Client: Which surface of the target does this minibinder cover?

Consultant: A patch of strands and neighbouring loops on a DUF2190 family protein from Helicobacter. All structures and binding outcomes here are computed, not measured.

Client: The target sequence is: MFQDEVRATQALGVAGEPSKAIHSYYNTFAGLASDDNVKFGGFVFSSTDANAKEFEAVGANGGNILGICIKDRAFYGNGVSAAVPKGMPITICNAGNVYIETEKVAKRGQSVEVDTTTGEVTFADAAGANASGWYVVVGNATAAKGVIEISTAKL

The 67-residue starting binder is: SEYAKYFRYMFENYSPRRRKKYLRAMKRKVDDDKELREKIKEAIEELKKDPESEEMVKELKDVLKNQ

Structure prediction before any mutation:
Amino acid sequence: MFQDEVRATQALGVAGEPSKAIHSYYNTFAGLASDDNVKFGGFVFSSTDANAKEFEAVGANGGNILGICIKDRAFYGNGVSAAVPKGMPITICNAGNVYIETEKVAKRGQSVEVDTTTGEVTFADAAGANASGWYVVVGNATAAKGVIEISTAKL
Amino acid sequence: SEYAKYFRYMFENYSPRRRKKYLRAMKRKVDDDKELREKIKEAIEELKKDPESEEMVKELKDVLKNQ
């Protein structure tokens, strides 16, 4: 039992949580997890399946970027894993501030880039071809792994 | 399982109207996806072990019934 004060690194929040009150400038809409690649704090995409319904969302091999799958507030602090089972309802955020987890170095102001085939997130000093429309607000500067805050509001 | 955790969450946190809408959408998806149907069956067997889940189990079994 040698853990005691390390919890300070978790002060920002939990991946997939809104960092501000959900009712301020957030825009969210309902979706249905339609593959096994959807996770809280992950980007979700439109389905490319010819028979897909408009409400279907996937976490990989997707079409258009829809936003980030966020947790309902009732999920806070419970043992629910980040993975969202296929068939489950999700809330997709396409405007607001959200915490996400990353293993890459992210710095305030960087463009959040996302590969719709893999769901992989990267960070660039200027928005590129894979720009998500999200930007880093609070990065992880000196630690590669950690929770960061991103936003659709520039600056 | 994760399905059982999600179903418990939905029953504890969704209004009856919201829950009914979701279960109808799931029923349509289950009709087209045999693997999802089997995962829901497995979750029902897990949820049966909890006596507080009786109502939830009844509603989930109804999702699996033919239309």

How do they meet?

Consultant: Binder helix 1 lies against target Phe40, Pro85 and Met88, while helix 2 reaches target Leu32, Glu56 and Pro89. Each design is compared with its parent, the best so far.

Client: Does editing binder Lys5 to Tyr and Tyr6 to Leu improve affinity?

Consultant: No, predicted affinity drops. Tyr6 rests against target Phe40, Phe75, Val84, Pro85 and Met88, whereas Lys5 is peripheral. Leucine may underfill that hydrophobic patch, but this design has no reliable pose, and neither edit is isolated.

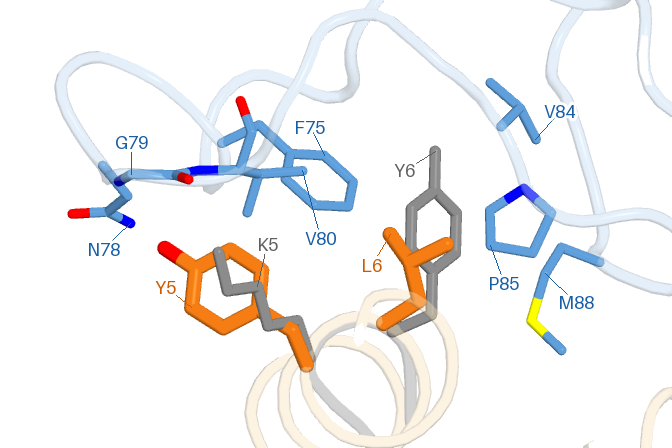
Lys5 to Tyr and Tyr6 to Leu on the parent's pose near target Phe75, Pro85 and Met88, with old side chains gray, new ones orange and target residues blue. In every panel, a dashed line is a polar contact in that particular model; only those that persist from model to model count as bonds in the text.

Client: Does Met26 to Leu favour binding or disfavour it?

Consultant: It strongly favours predicted binding, and this becomes the parent. On helix 2, methionine only grazes target Gly87 and Met88; leucine settles against Gly87. Its branched shape may fit better over glycine's exposed backbone.

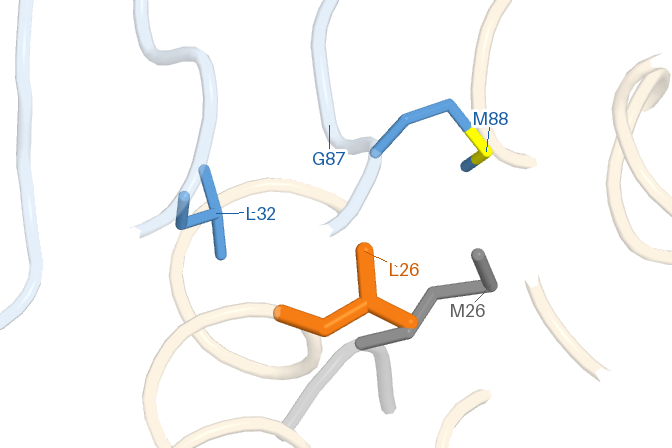
Met26 to Leu near target Leu32, Gly87 and Met88.

Client: Do Lys5 to Met and Ala25 to Leu strengthen binding?

Consultant: Yes, modelled binding strengthens, and both carry forward. Ala25 hardly reaches the target, but Leu25 covers its Ala30, Gly31 and Phe55 in a shifted pose. Met5 loses lysine's hydrogen bond to target Ala74. The added hydrophobic packing plausibly helps, though the edits come together.

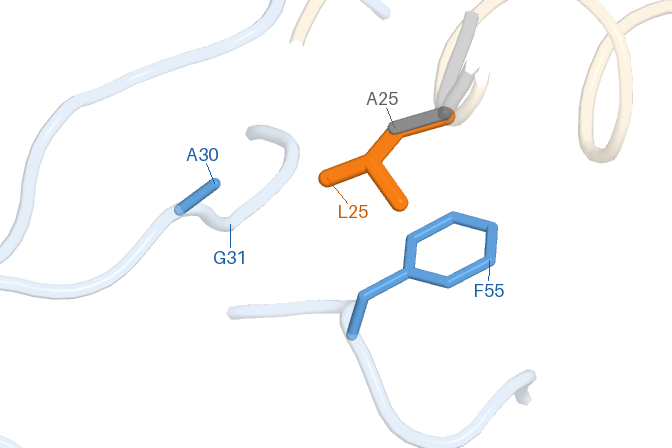
Ala25 to Leu near target Ala30, Gly31 and Phe55, with the old binder on the new pose.

Client: Is affinity improved by Glu2 to Val with Tyr22 to Ile?

Consultant: No, predicted affinity falls sharply. Tyr22 spans target Ala30, Pro89, Ile90 and Thr91, hydrogen-bonding to the last; isoleucine keeps only Pro89, perhaps lacking the reach. Val2 adds hydrophobic contacts, but binder Tyr6 and Tyr9 lose hydrogen bonds to the target backbone.

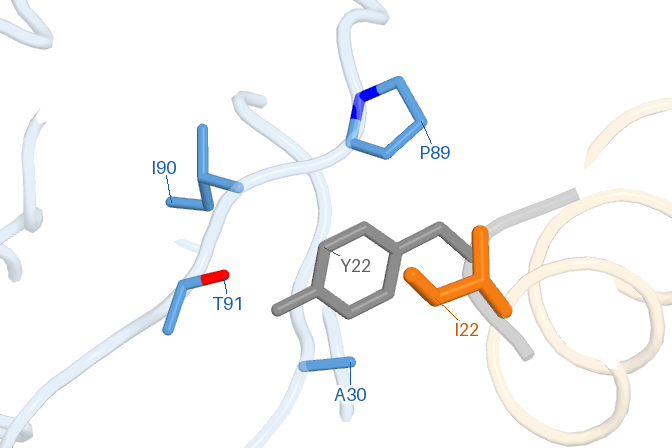
Tyr22 to Ile near target Ala30, Pro89, Ile90 and Thr91.

Client: Is Tyr6 to Phe favourable or unfavourable?

Consultant: Unfavourable, in the prediction. Removing the hydroxyl costs the hydrogen bond to target Pro89's backbone, and the ring leaves target Phe40 and Val84 as the pose shifts. That suggests the hydroxyl helps position helix 1.

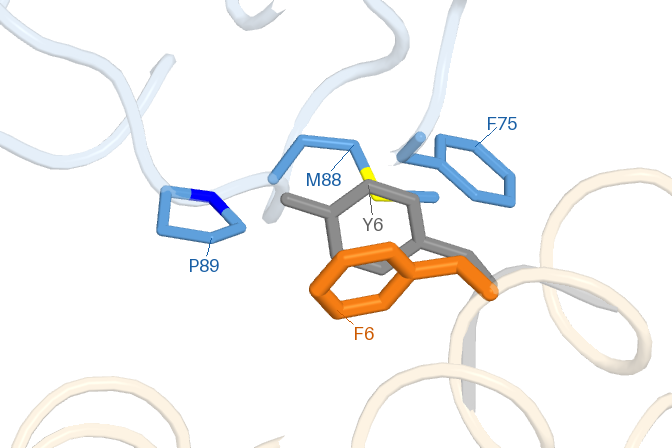
Tyr6 to Phe near target Phe75, Met88 and Pro89, with the old binder on the new pose.

Client: Do Tyr22 to Leu and Leu36 to Arg strengthen binding?

Consultant: No, computed binding gets much weaker. Leu22 loses target Thr91 but retains Ala30, Pro89 and Ile90. On helix 3, Arg36 touches target Gly87 as leucine does. A charge may be unwelcome there, but the contacts don't settle the cause.

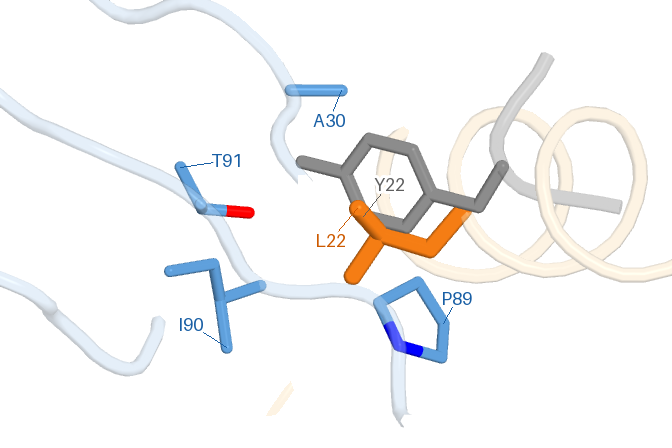
Tyr22 to Leu near target Ala30, Pro89, Ile90 and Thr91.

Client: Do Glu2 to Val and Leu25 to Phe improve affinity?

Consultant: No, expected affinity drops steeply. Both positions keep their partners, yet binder Tyr6 and Tyr9 lose their bonds to the target backbone. The bulkier ring might disturb the fit, but those losses also accompany the earlier Val2 design.

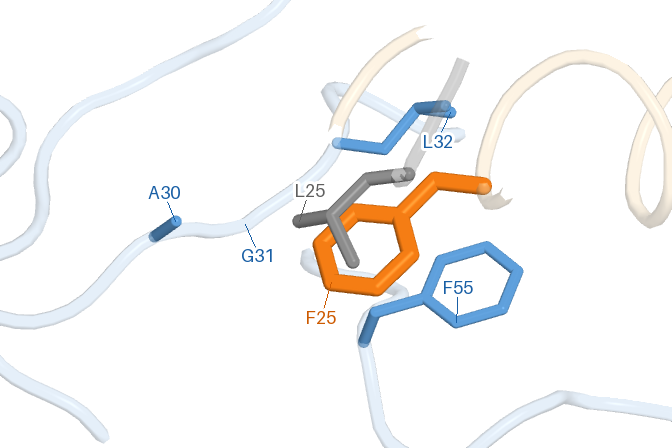
Leu25 to Phe near target Ala30, Gly31 and Phe55.

Client: Do Glu2 to Leu and Lys29 to Arg favour binding or disfavour it?

Consultant: They heavily disfavour modelled binding. Leu2 still touches target Pro85. Lys29 lies along target Leu32 and Phe55 and forms a salt bridge with Glu56, while arginine retains only Leu32. Positive charge alone seems insufficient, although Leu2 may contribute to the drop.

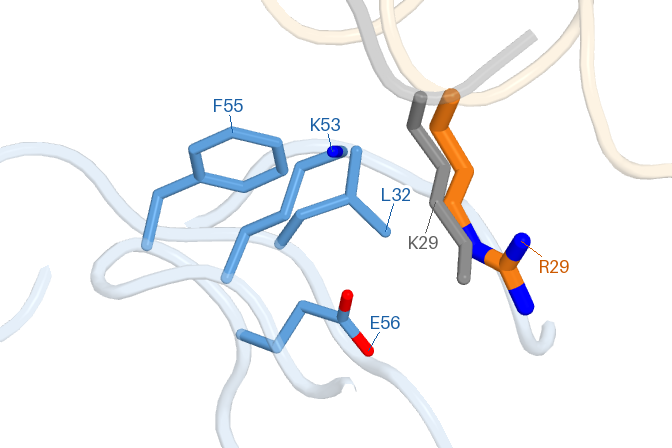
Lys29 to Arg near target Leu32, Phe55 and Glu56.

Client: Does binding strengthen with Leu25 to Ala and Leu26 to Met?

Consultant: No, it is predicted to weaken greatly. The pose shifts: position 25 trades target Ala30, Gly31 and Phe55 for Lys53, and position 26 trades Pro89 for Gly87. Met5 remains, so it apparently cannot substitute for the leucine pair.

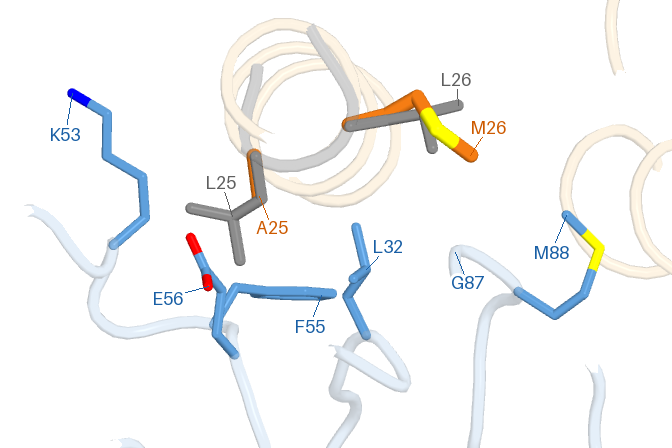
Leu25 to Ala and Leu26 to Met near target Lys53, Phe55 and Gly87, with the old binder on the new pose.

Client: Does Glu2 to Arg improve affinity?

Consultant: No, predicted affinity is steady, so the parent stays. Either side chain rests on target Pro85, which is uncharged and presumably indifferent to the charge reversal.

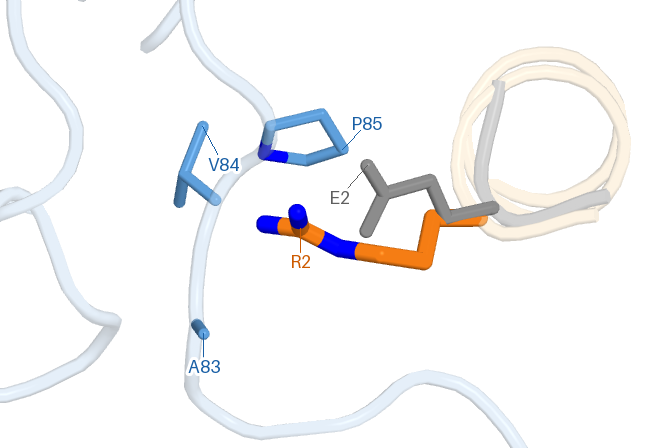
Glu2 to Arg near target Ala83, Val84 and Pro85.

Client: Are Met10 to Phe and Tyr22 to Phe favourable or unfavourable?

Consultant: Neither, the prediction suggests, and they aren't kept. Phe10 touches target Pro89 as methionine does. Phe22 holds target Ala30, Pro89 and Ile90 without the Thr91 hydrogen bond, so that bond looks dispensable.

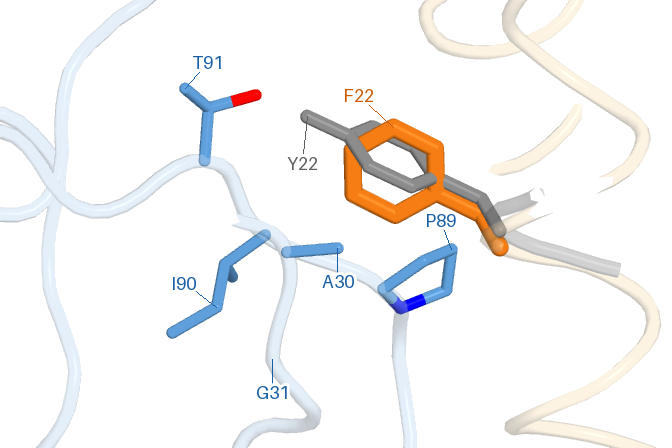
Tyr22 to Phe near target Ala30, Pro89, Ile90 and Thr91.

Client: Do Leu25 to Glu and Lys29 to Glu strengthen binding?

Consultant: No, computed binding is far weaker. No trustworthy pose emerges, but the parent's geometry suggests why: one carboxylate would replace leucine against target Phe55, and the other would face target Glu56, turning attraction into repulsion.

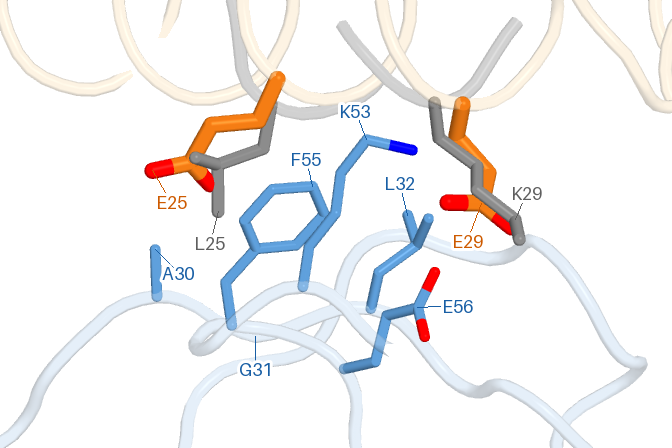
Leu25 to Glu and Lys29 to Glu with target Ala30, Phe55 and Glu56.

Client: Do Tyr14 to Met and Tyr22 to Leu improve affinity?

Consultant: Yes, predicted affinity improves, making this the parent. Both tyrosines give up hydrogen bonds to target Thr91. Met14, in the binder's loop, now meets target Asp72, and Leu22 sits on Ala30 and Pro89. Since Leu22 also appears in a much poorer design, its companion edit seems to matter.

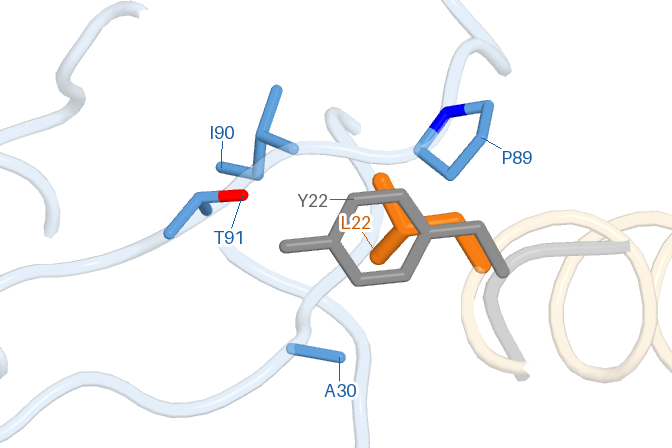
Tyr22 to Leu near target Ala30, Pro89, Ile90 and Thr91.

Client: Do Phe7 to Tyr and Leu22 to Lys favour binding or disfavour it?

Consultant: Neither, as modelled, so the parent stands. Lys22 keeps leucine's partners and adds a salt bridge to target Asp72 and a hydrogen bond to Thr91, while Tyr7 largely lets go of target Met88. The effects may cancel, or stripping water from lysine may offset its new bonds.

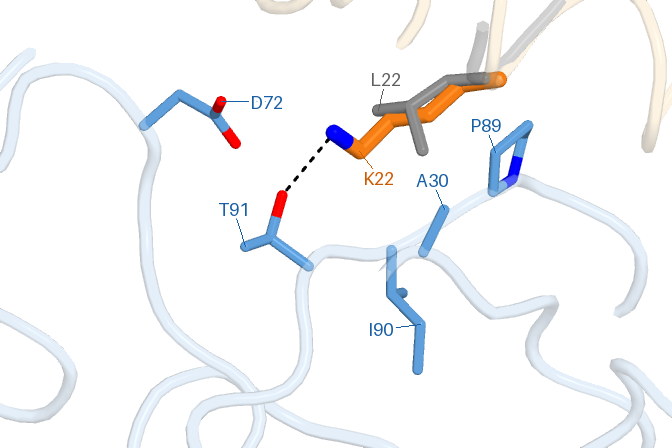
Leu22 to Lys near target Ala30, Asp72, Pro89 and Thr91.

Client: Does Glu2 to Lys strengthen binding?

Consultant: No, expected binding stays about the same, and Glu2 remains. Contact with target Pro85 persists, again suggesting that charge matters little here.

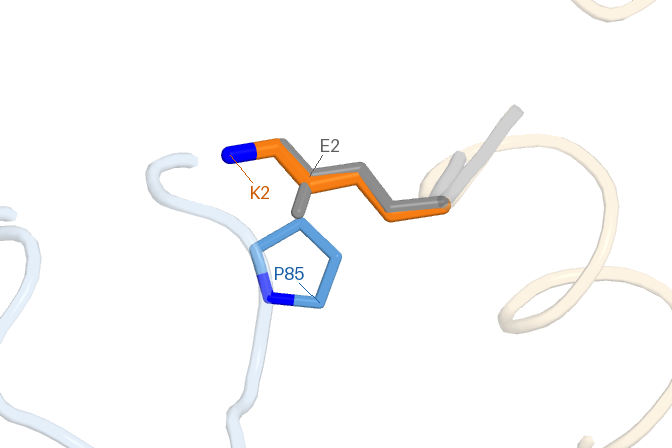
Glu2 to Lys beside target Pro85.

Client: Is affinity improved by Leu25 to Phe with Lys29 to Glu?

Consultant: No, predicted affinity plunges. In a shifted pose, Phe25 leaves target Ala30, Gly31 and Phe55 for a site around Leu32 and Gly87. Glu29 pairs with target Lys86 instead of Glu56, and binder Tyr6 loses its hydrogen bond. The new salt bridge apparently cannot repay the displacement.

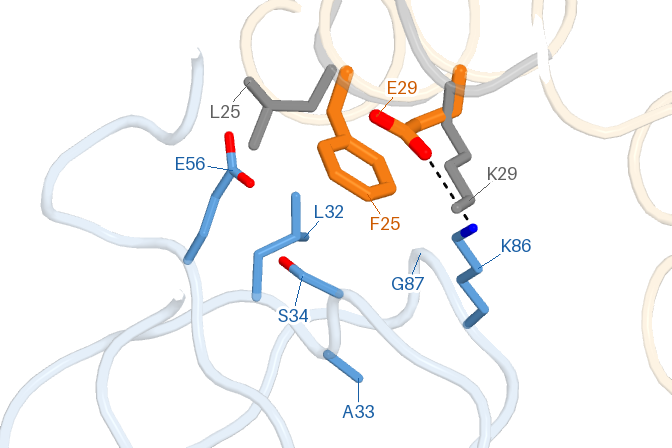
Leu25 to Phe and Lys29 to Glu near target Leu32, Glu56 and Lys86, with the old binder on the new pose.

Client: Which design is best overall?

Consultant: The one combining Lys5 to Met, Tyr14 to Met, Tyr22 to Leu, Ala25 to Leu and Met26 to Leu. It is predicted to bind far better than the start, with a confidently modelled interface.

Its sequence is: SEYAMYFRYMFENMSPRRRKKLLRLLKRKVDDDKELREKIKEAIEELKKDPESEEMVKELKDVLKNQ

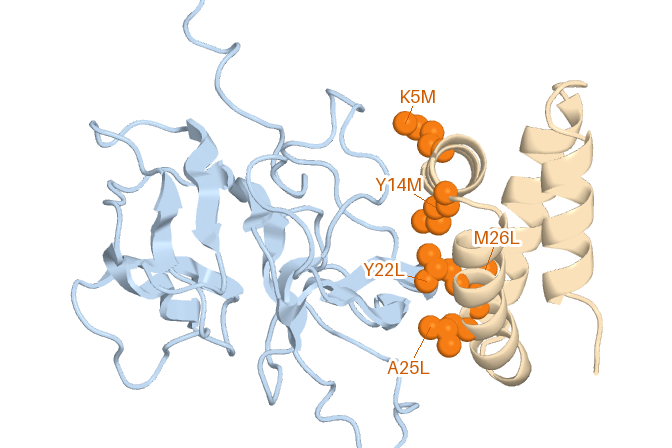
The whole final complex, with the target pale blue, the binder pale orange and side chains differing from the start as orange spheres.

Client: What does this target want from a binder?

Consultant: On helix 1, the predictions favour Tyr6, with its ring against target Phe40, Val84, Pro85 and Met88 and a hydrogen bond to Pro89's backbone. On helix 2, they favour Leu25 over target Ala30, Gly31 and Phe55, Leu26 beside Met88 and Pro89, and Lys29 paired with Glu56. Binder position 22 accepts several side chains that reach both target Ala30 and Pro89, with leucine alongside binder Met14 faring best. Position 2 tolerates either charge.

They disfavour removing Tyr6's hydroxyl. On the less certain evidence of paired edits, they also discourage replacing Lys29, making position 25 tiny, aromatic or acidic, and introducing Ile22, Arg36, or valine or leucine at position 2.